# An antibody Fv against a barstar domain protein

A surface that puts small hydrophobic side chains beside both acids and bases poses a chemical problem: a binder has to cover the nonpolar part while finding partners for the charges it takes out of water. This site had that character. The target was a barstar (barnase inhibitor) domain-containing protein from Intrasporangiaceae, possibly one domain of a longer chain. All structures and binding outcomes here are computational estimates, with outcomes based on predicted interface scores, and none has been measured.

Target: MIRTIGPKVDLAGLIADAIEEGREVHVVEATETKQGTLEAFAEALDFPGWFGHNLDALADCLDHLAEHATQPWELIVDHVAALRAADDPAYTGLHLVLADLTLRHPSIHVTLLAR

Starting Fv: VH: EVQLQQSGPELVQPGASVKISCKTSGYLFKYRTLHWVKQSHGKSLEWIGGIEAQNGRTSYKQSFKDKATLTVDKSSSTAYMELNSLTSEDSAVYYCATSNYPYWGQGTLVTVSA VL: DILLTQSPAILSVSPGERVSFSCRASQSVGGDLHWFQQRINGSPRLLIEYATNLKSGIPSRFSGSGSGTDFTLTINSVESEDIADYYCQQDLSEPDTFGSGTKLEIK

This is the structural model for those sequences.
Amino acid sequence: MIRTIGPKVDLAGLIADAIEEGREVHVVEATETKQGTLEAFAEALDFPGWFGHNLDALADCLDHLAEHATQPWELIVDHVAALRAADDPAYTGLHLVLADLTLRHPSIHVTLLAR
Amino acid sequence: EVQLQQSGPELVQPGASVKISCKTSGYLFKYRTLHWVKQSHGKSLEWIGGIEAQNGRTSYKQSFKDKATLTVDKSSSTAYMELNSLTSEDSAVYYCATSNYPYWGQGTLVTVSA
Amino acid sequence: DILLTQSPAILSVSPGERVSFSCRASQSVGGDLHWFQQRINGSPRLLIEYATNLKSGIPSRFSGSGSGTDFTLTINSVESEDIADYYCQQDLSEPDTFGSGTKLEIK
């Protein structure tokens, strides 16, 4: 299940709460482009060198990392409204990848910040 | 507990500029939005604008767009507000605060001499 | 901009009395109305968020009510430490705006 929070968000508070719950926190800042957003994921999560820079590759890299995770996650994607406004198909594809991730890995929580 | 420590009072002449600092405690600075609020003597509070520390994105109240400039320095966990072209109407206490206002700085008094 | 009108400008009450602060918005803010206390020479202090939610560490004598355009902050038994200015604030619509304030005095 993906949680979406509106633009009036206390991101530092969300991070502190997740840490208190024992979650490993990952913050990704989406950009106005699909490629910039994919690069933001790769940098924030330290993707392996075989990352192919497309949505299918994102799904594969996230699965790979999730299978090797030793803690539950809080994956926060900031500024998704900016991506959606500039490239709605990229936003829709990203949302589907993340939703599927949470179904396959119930210990992973995804939070989107709609700003 | 988050503490915001602002720079000290400023006495300046009309037409000058002033830069107020707001240093935060804690390791989550880059994930904070820092808001700036003006309070003229005996008056209510007026939102000036805010800045996201991670990316430098800003928003400003329209009346302050040409008056205030917000910046951050992530390495020192410090937010800044610069006020330009000061007039007596800019004499006020200026506060910094975090997202949704649970934590406030102590305020910085700016006095523009006549 | 959403104008927040607070009345009265000054409330003067005796210790132990119940007091209510009024805030009226120029258009609906739903529940996005928050209350602040500011003592002399102090910074604002958040008391109540989202009209009714008392912040941790705030005495239970404080409560809030209302929605839409009409909001009330109540102190059910005023204490001397409650001498302060009180402000409402909305953040539904940018810019954030604050009310004109009500000064609480103790006789």

Residues are numbered sequentially along each chain, not by an antibody scheme. At the start, heavy CDR-H1 lay against the target helix bearing L11, A12 and I15, while CDR-H2 met target E29, H79 and R115. CDR-H3 and light CDR-L3 faced the target loop from K8 to D10. Each mutant was made from the working design, the best so far, and compared with it.

## The K8 to D10 loop and the adjoining helix

Heavy S99E + light D91K was far inferior to the starting design by the score. Heavy S99 had rested against target D10, and light D91 had grazed target K8. The mutant had no reliable pose. Each edit put a like charge beside a charged target residue, so repulsion was plausible, but neither could be blamed alone.

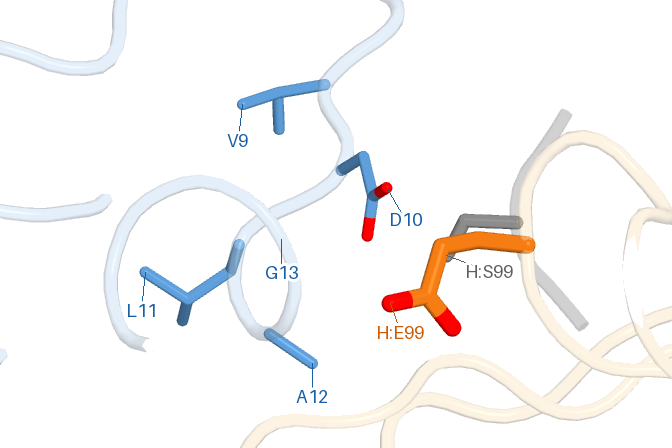
Heavy S99E near target V9, D10, L11 and A12, with the old side chain in gray, the new one in orange and target residues in blue. These views use one predicted model apiece and draw its polar contacts as dashes; the description keeps to bonds found in a majority of the models.

With heavy L28P + light D96S, the result was also far inferior. Heavy L28 had packed against target A12, and light D96 had formed a salt bridge with target K8. Proline restricts the backbone and serine carries no charge, so either edit might explain why the complex could no longer be modelled with confidence.

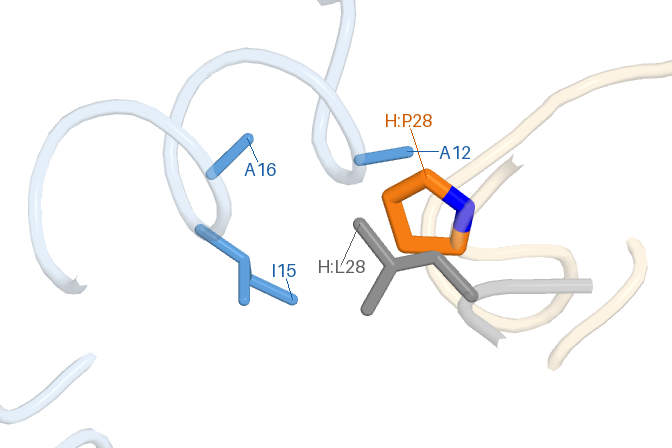
Heavy L28P beside target A12, I15 and A16, with the mutant laid onto the earlier design's pose.

## CDR-H2 and CDR-H1

Heavy Q54K scored about level with the working design and was not kept. The glutamine had only brushed target E29, whereas the lysine formed salt bridges with target E29 and D78, and heavy L28 also reached target I15. The cost of stripping water from the charges may have offset the new pairing.

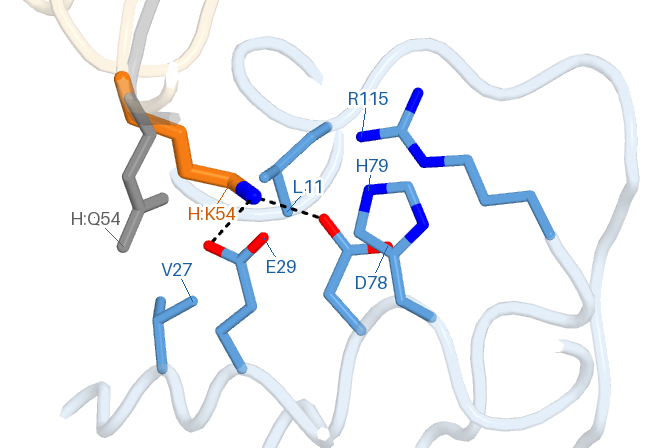
Heavy Q54K with target E29, D78, H79 and R115.

Heavy E52W proved far inferior by the score. The glutamate had sat close to two target acids, E29 and D78, but it had also hydrogen-bonded to target H79 and made a salt bridge with target R115. With tryptophan, no dependable pose emerged. Losing those partners, or fitting a bulky ring among them, probably outweighed any relief from repulsion.

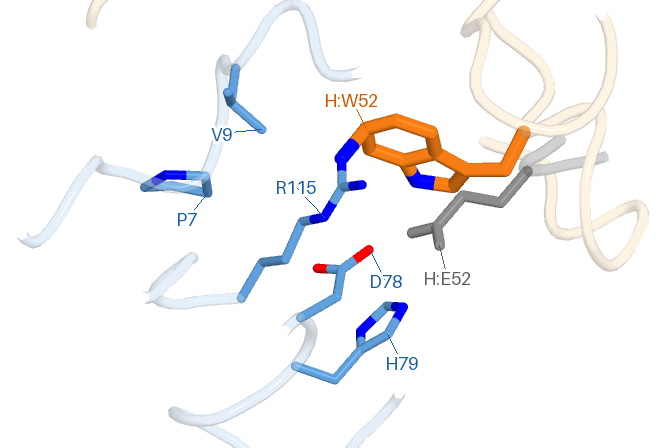
Heavy E52W near target D78, H79 and R115.

The score rated heavy Y31M inferior. The tyrosine had covered target L11, A12, I15 and V27, spanning the helix and a neighbouring strand. The Fv shifted to a different pose, in which methionine touched only helix residues, target A12, I15 and A16. A flexible chain seemed a poor substitute for the broad ring.

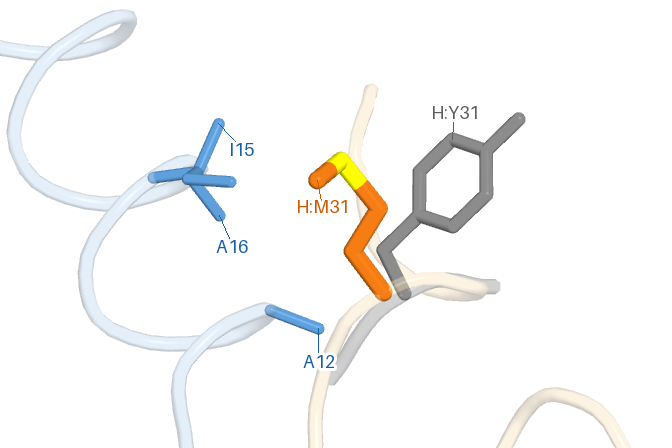
Heavy Y31M with target A12, I15 and A16, with the old binder laid onto the new pose.

## CDR-H3 and CDR-L3

Heavy S99N came out far inferior. Serine's contact with target D10 gave way to a model too uncertain to interpret. Asparagine can hydrogen-bond to an aspartate in principle, and the contacts did not explain the result.

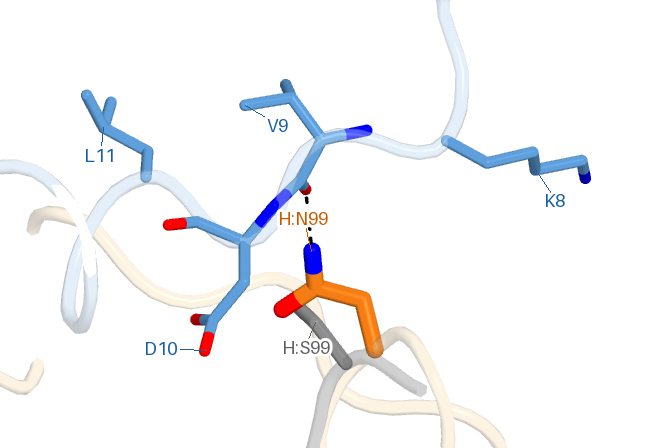
Heavy S99N beside target K8, V9, D10 and L11.

Heavy S99Y was likewise far inferior by the score. A large, rigid ring replaced the serine next to target D10, and the Fv was not confidently placed. The ring may have been hard to accommodate against this loop.

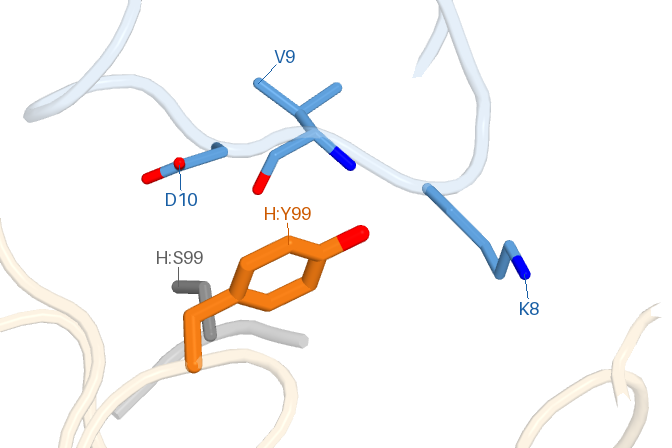
Heavy S99Y beside target K8, V9 and D10.

Heavy S99A was superior by the score and became the working design. Alanine packed against target D10 as serine had, and heavy L28 gained a contact with target A16. The serine hydroxyl was apparently dispensable, and removing it may have let the Fv settle differently against the helix.

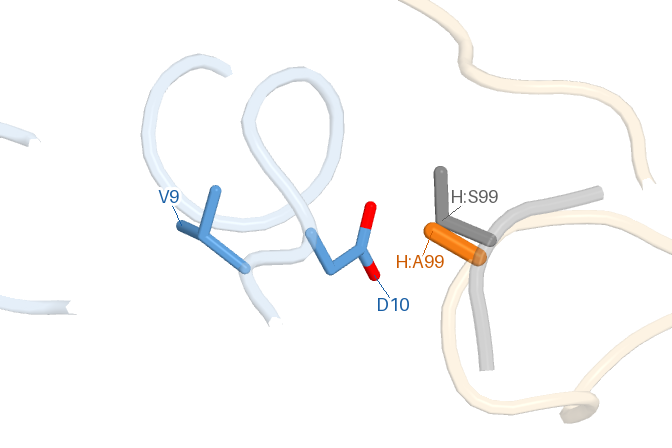
Heavy S99A with target V9 and D10.

For light D96N, the outcome was far inferior. The aspartate had paired with target K8, and without it no trustworthy pose was found. Asparagine keeps nearly the same shape but lacks the charge, which pointed to the salt bridge as the important feature.

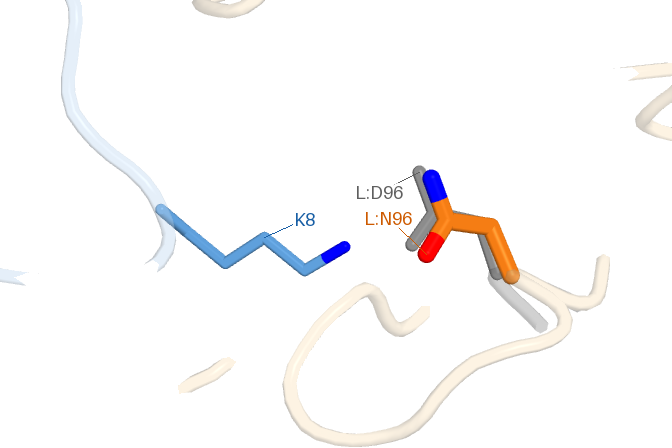
Light D96N near target K8, with the mutant laid onto the earlier design's pose.

## The helix face and the acidic edge

Heavy Y27P + R32H ranked superior, and both edits were carried forward. Heavy Y27 had lightly touched target I19, while proline made no lasting contact. Histidine packed against target A12 as arginine had, and heavy L28 lost its own contact with that alanine. These contacts did not account for the gain. A stiffer loop or less charge beside a nonpolar surface might have helped, but the edits were not tested separately.

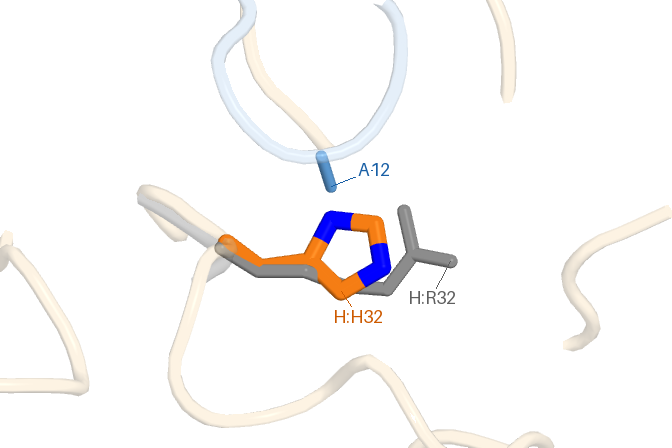
Heavy R32H against target A12.

Heavy Q54H was inferior to this new working design. Histidine turned the glutamine's glancing contact with target E29 into a hydrogen bond. As with lysine here, an added polar interaction brought no benefit, perhaps because heavy N55 and R57 already engaged that glutamate.

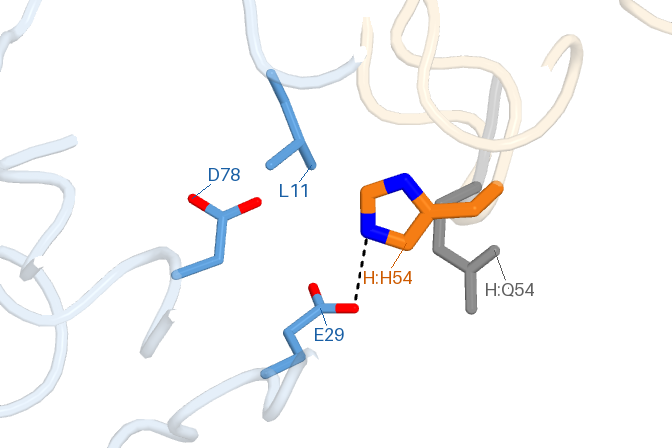
Heavy Q54H with target L11, E29 and D78.

## Around target K8

Light D96W gave a far inferior score. The salt bridge with target K8 disappeared, and the tryptophan found no stable contact in its place. Serine, asparagine and tryptophan differ widely in size but all lack a negative charge, the likeliest common explanation for their results.

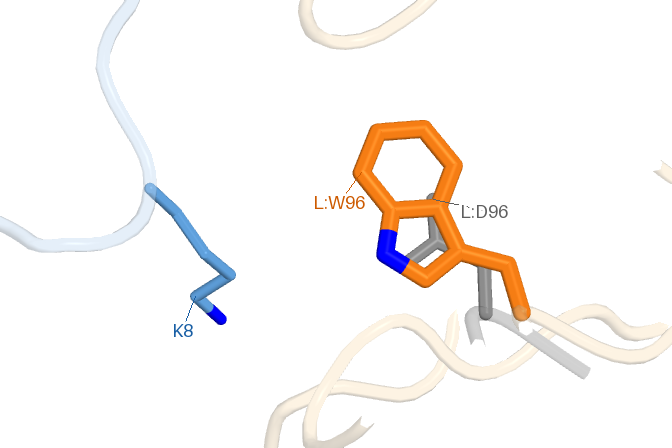
Light D96W near target K8.

By the score, heavy A99Q was superior, and it joined the working design. Alanine had touched only target D10, whereas glutamine lay against both K8 and D10. Heavy N100 gained a hydrogen bond to the backbone of target K8, and heavy L28 recovered its contact with target A12. Size alone therefore could not explain this position. Glutamine may have offered reach and flexibility that asparagine and tyrosine lacked, without glutamate's charge, although those were tried in an earlier background.

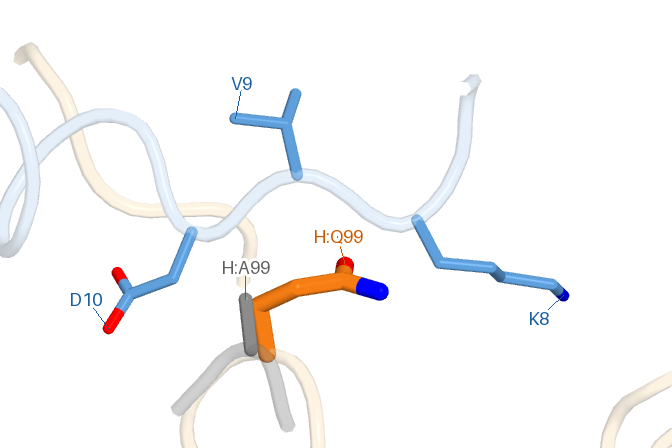
Heavy A99Q with target K8, V9 and D10.

## CDR-H1 and its neighbouring loops

Heavy Y31H + N55G scored as inferior. Histidine kept the tyrosine's contacts with target L11, A12, I15 and V27, along with a backbone-to-backbone hydrogen bond to A12. Glycine gave up the packing and hydrogen bond that heavy N55 had made with target E29. That was the visible loss, though the smaller, more polar ring at heavy 31 could also have contributed.

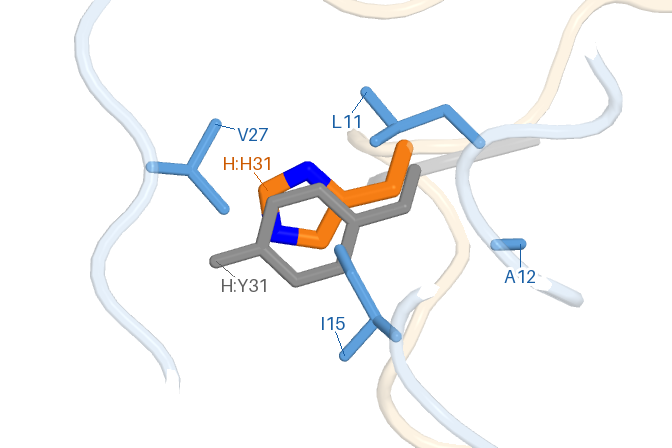
Heavy Y31H against target L11, A12, I15 and V27.

The mutant carrying heavy L28F + N100P was far inferior. Phenylalanine kept leucine's contacts with target A12, I15 and A16 and added I19. Proline touched target D10 but lacked asparagine's hydrogen bond to the target K8 backbone.

Elsewhere, heavy Y31 lost its backbone bond to target A12, and heavy Q99 left target D10 and hydrogen-bonded to the target V9 backbone. Heavy T33 gained a hydrogen bond to target R115, and light E94 a salt bridge with target K8. The new contacts apparently did not compensate for those lost, and the effects of the two edits could not be separated.

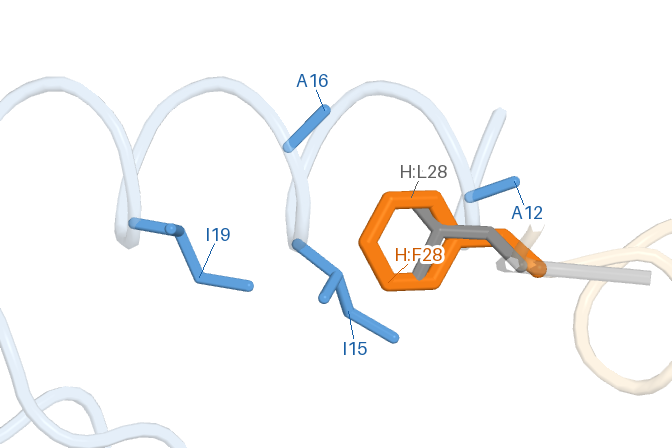
Heavy L28F against target A12, I15, A16 and I19.

Heavy T33S left the score essentially unchanged and was not adopted. Threonine and serine both skimmed target R115, suggesting that the methyl group mattered little. Heavy R57 lost its salt bridge with target E29 at no clear cost.

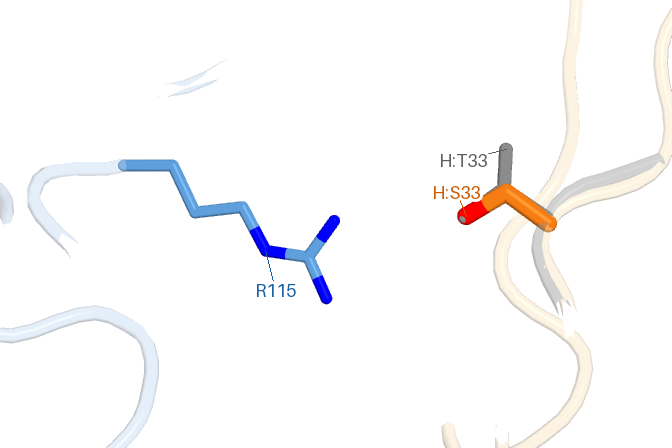
Heavy T33S near target R115.

## The resulting interface

The best design carried heavy Y27P + R32H + S99Q, the last reached by way of alanine. It was far superior to the start by the score, and its interface was predicted with confidence.

Final Fv: VH: EVQLQQSGPELVQPGASVKISCKTSGPLFKYHTLHWVKQSHGKSLEWIGGIEAQNGRTSYKQSFKDKATLTVDKSSSTAYMELNSLTSEDSAVYYCATQNYPYWGQGTLVTVSA VL: DILLTQSPAILSVSPGERVSFSCRASQSVGGDLHWFQQRINGSPRLLIEYATNLKSGIPSRFSGSGSGTDFTLTINSVESEDIADYYCQQDLSEPDTFGSGTKLEIK

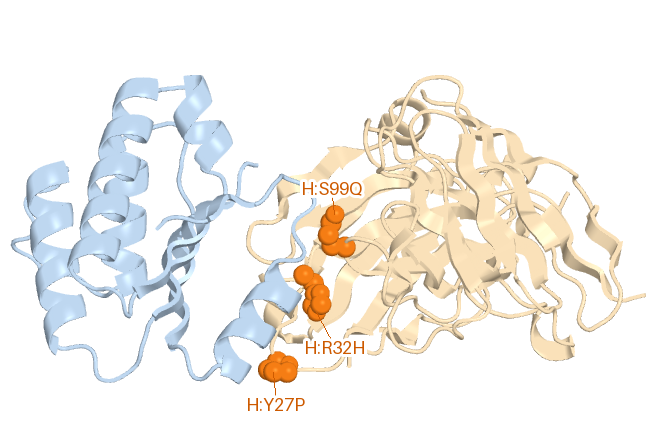
The whole final complex, with the target in pale blue, the binder in pale orange and the side chains that differ from the start as orange spheres.

## What the target wants from a binder

On the hydrophobic patch, the predictions favored tyrosine at heavy 31, spanning target L11, A12, I15 and V27, with leucine at heavy 28 along the helix. Proline at heavy 27 and histidine at heavy 32 were favored as a pair. Methionine at heavy 31 was disfavored, while replacements for heavy L28 were tested only alongside other edits.

Among the charges, the predictions favored keeping two acids: light D96 for target K8, and heavy E52 for target R115 and H79. Heavy N55 and R57 supplied partners for target E29, and further polar bonds from heavy 54 added no predicted benefit.

Against the K8 to D10 loop, the predictions favored glutamine at heavy 99, with heavy N100 bonding to the target backbone. The changes to avoid were asparagine or tyrosine at heavy 99, tryptophan at heavy 52 and a neutral residue at light 96. New contacts alone did not reliably signal better predicted binding, especially when established ones were lost.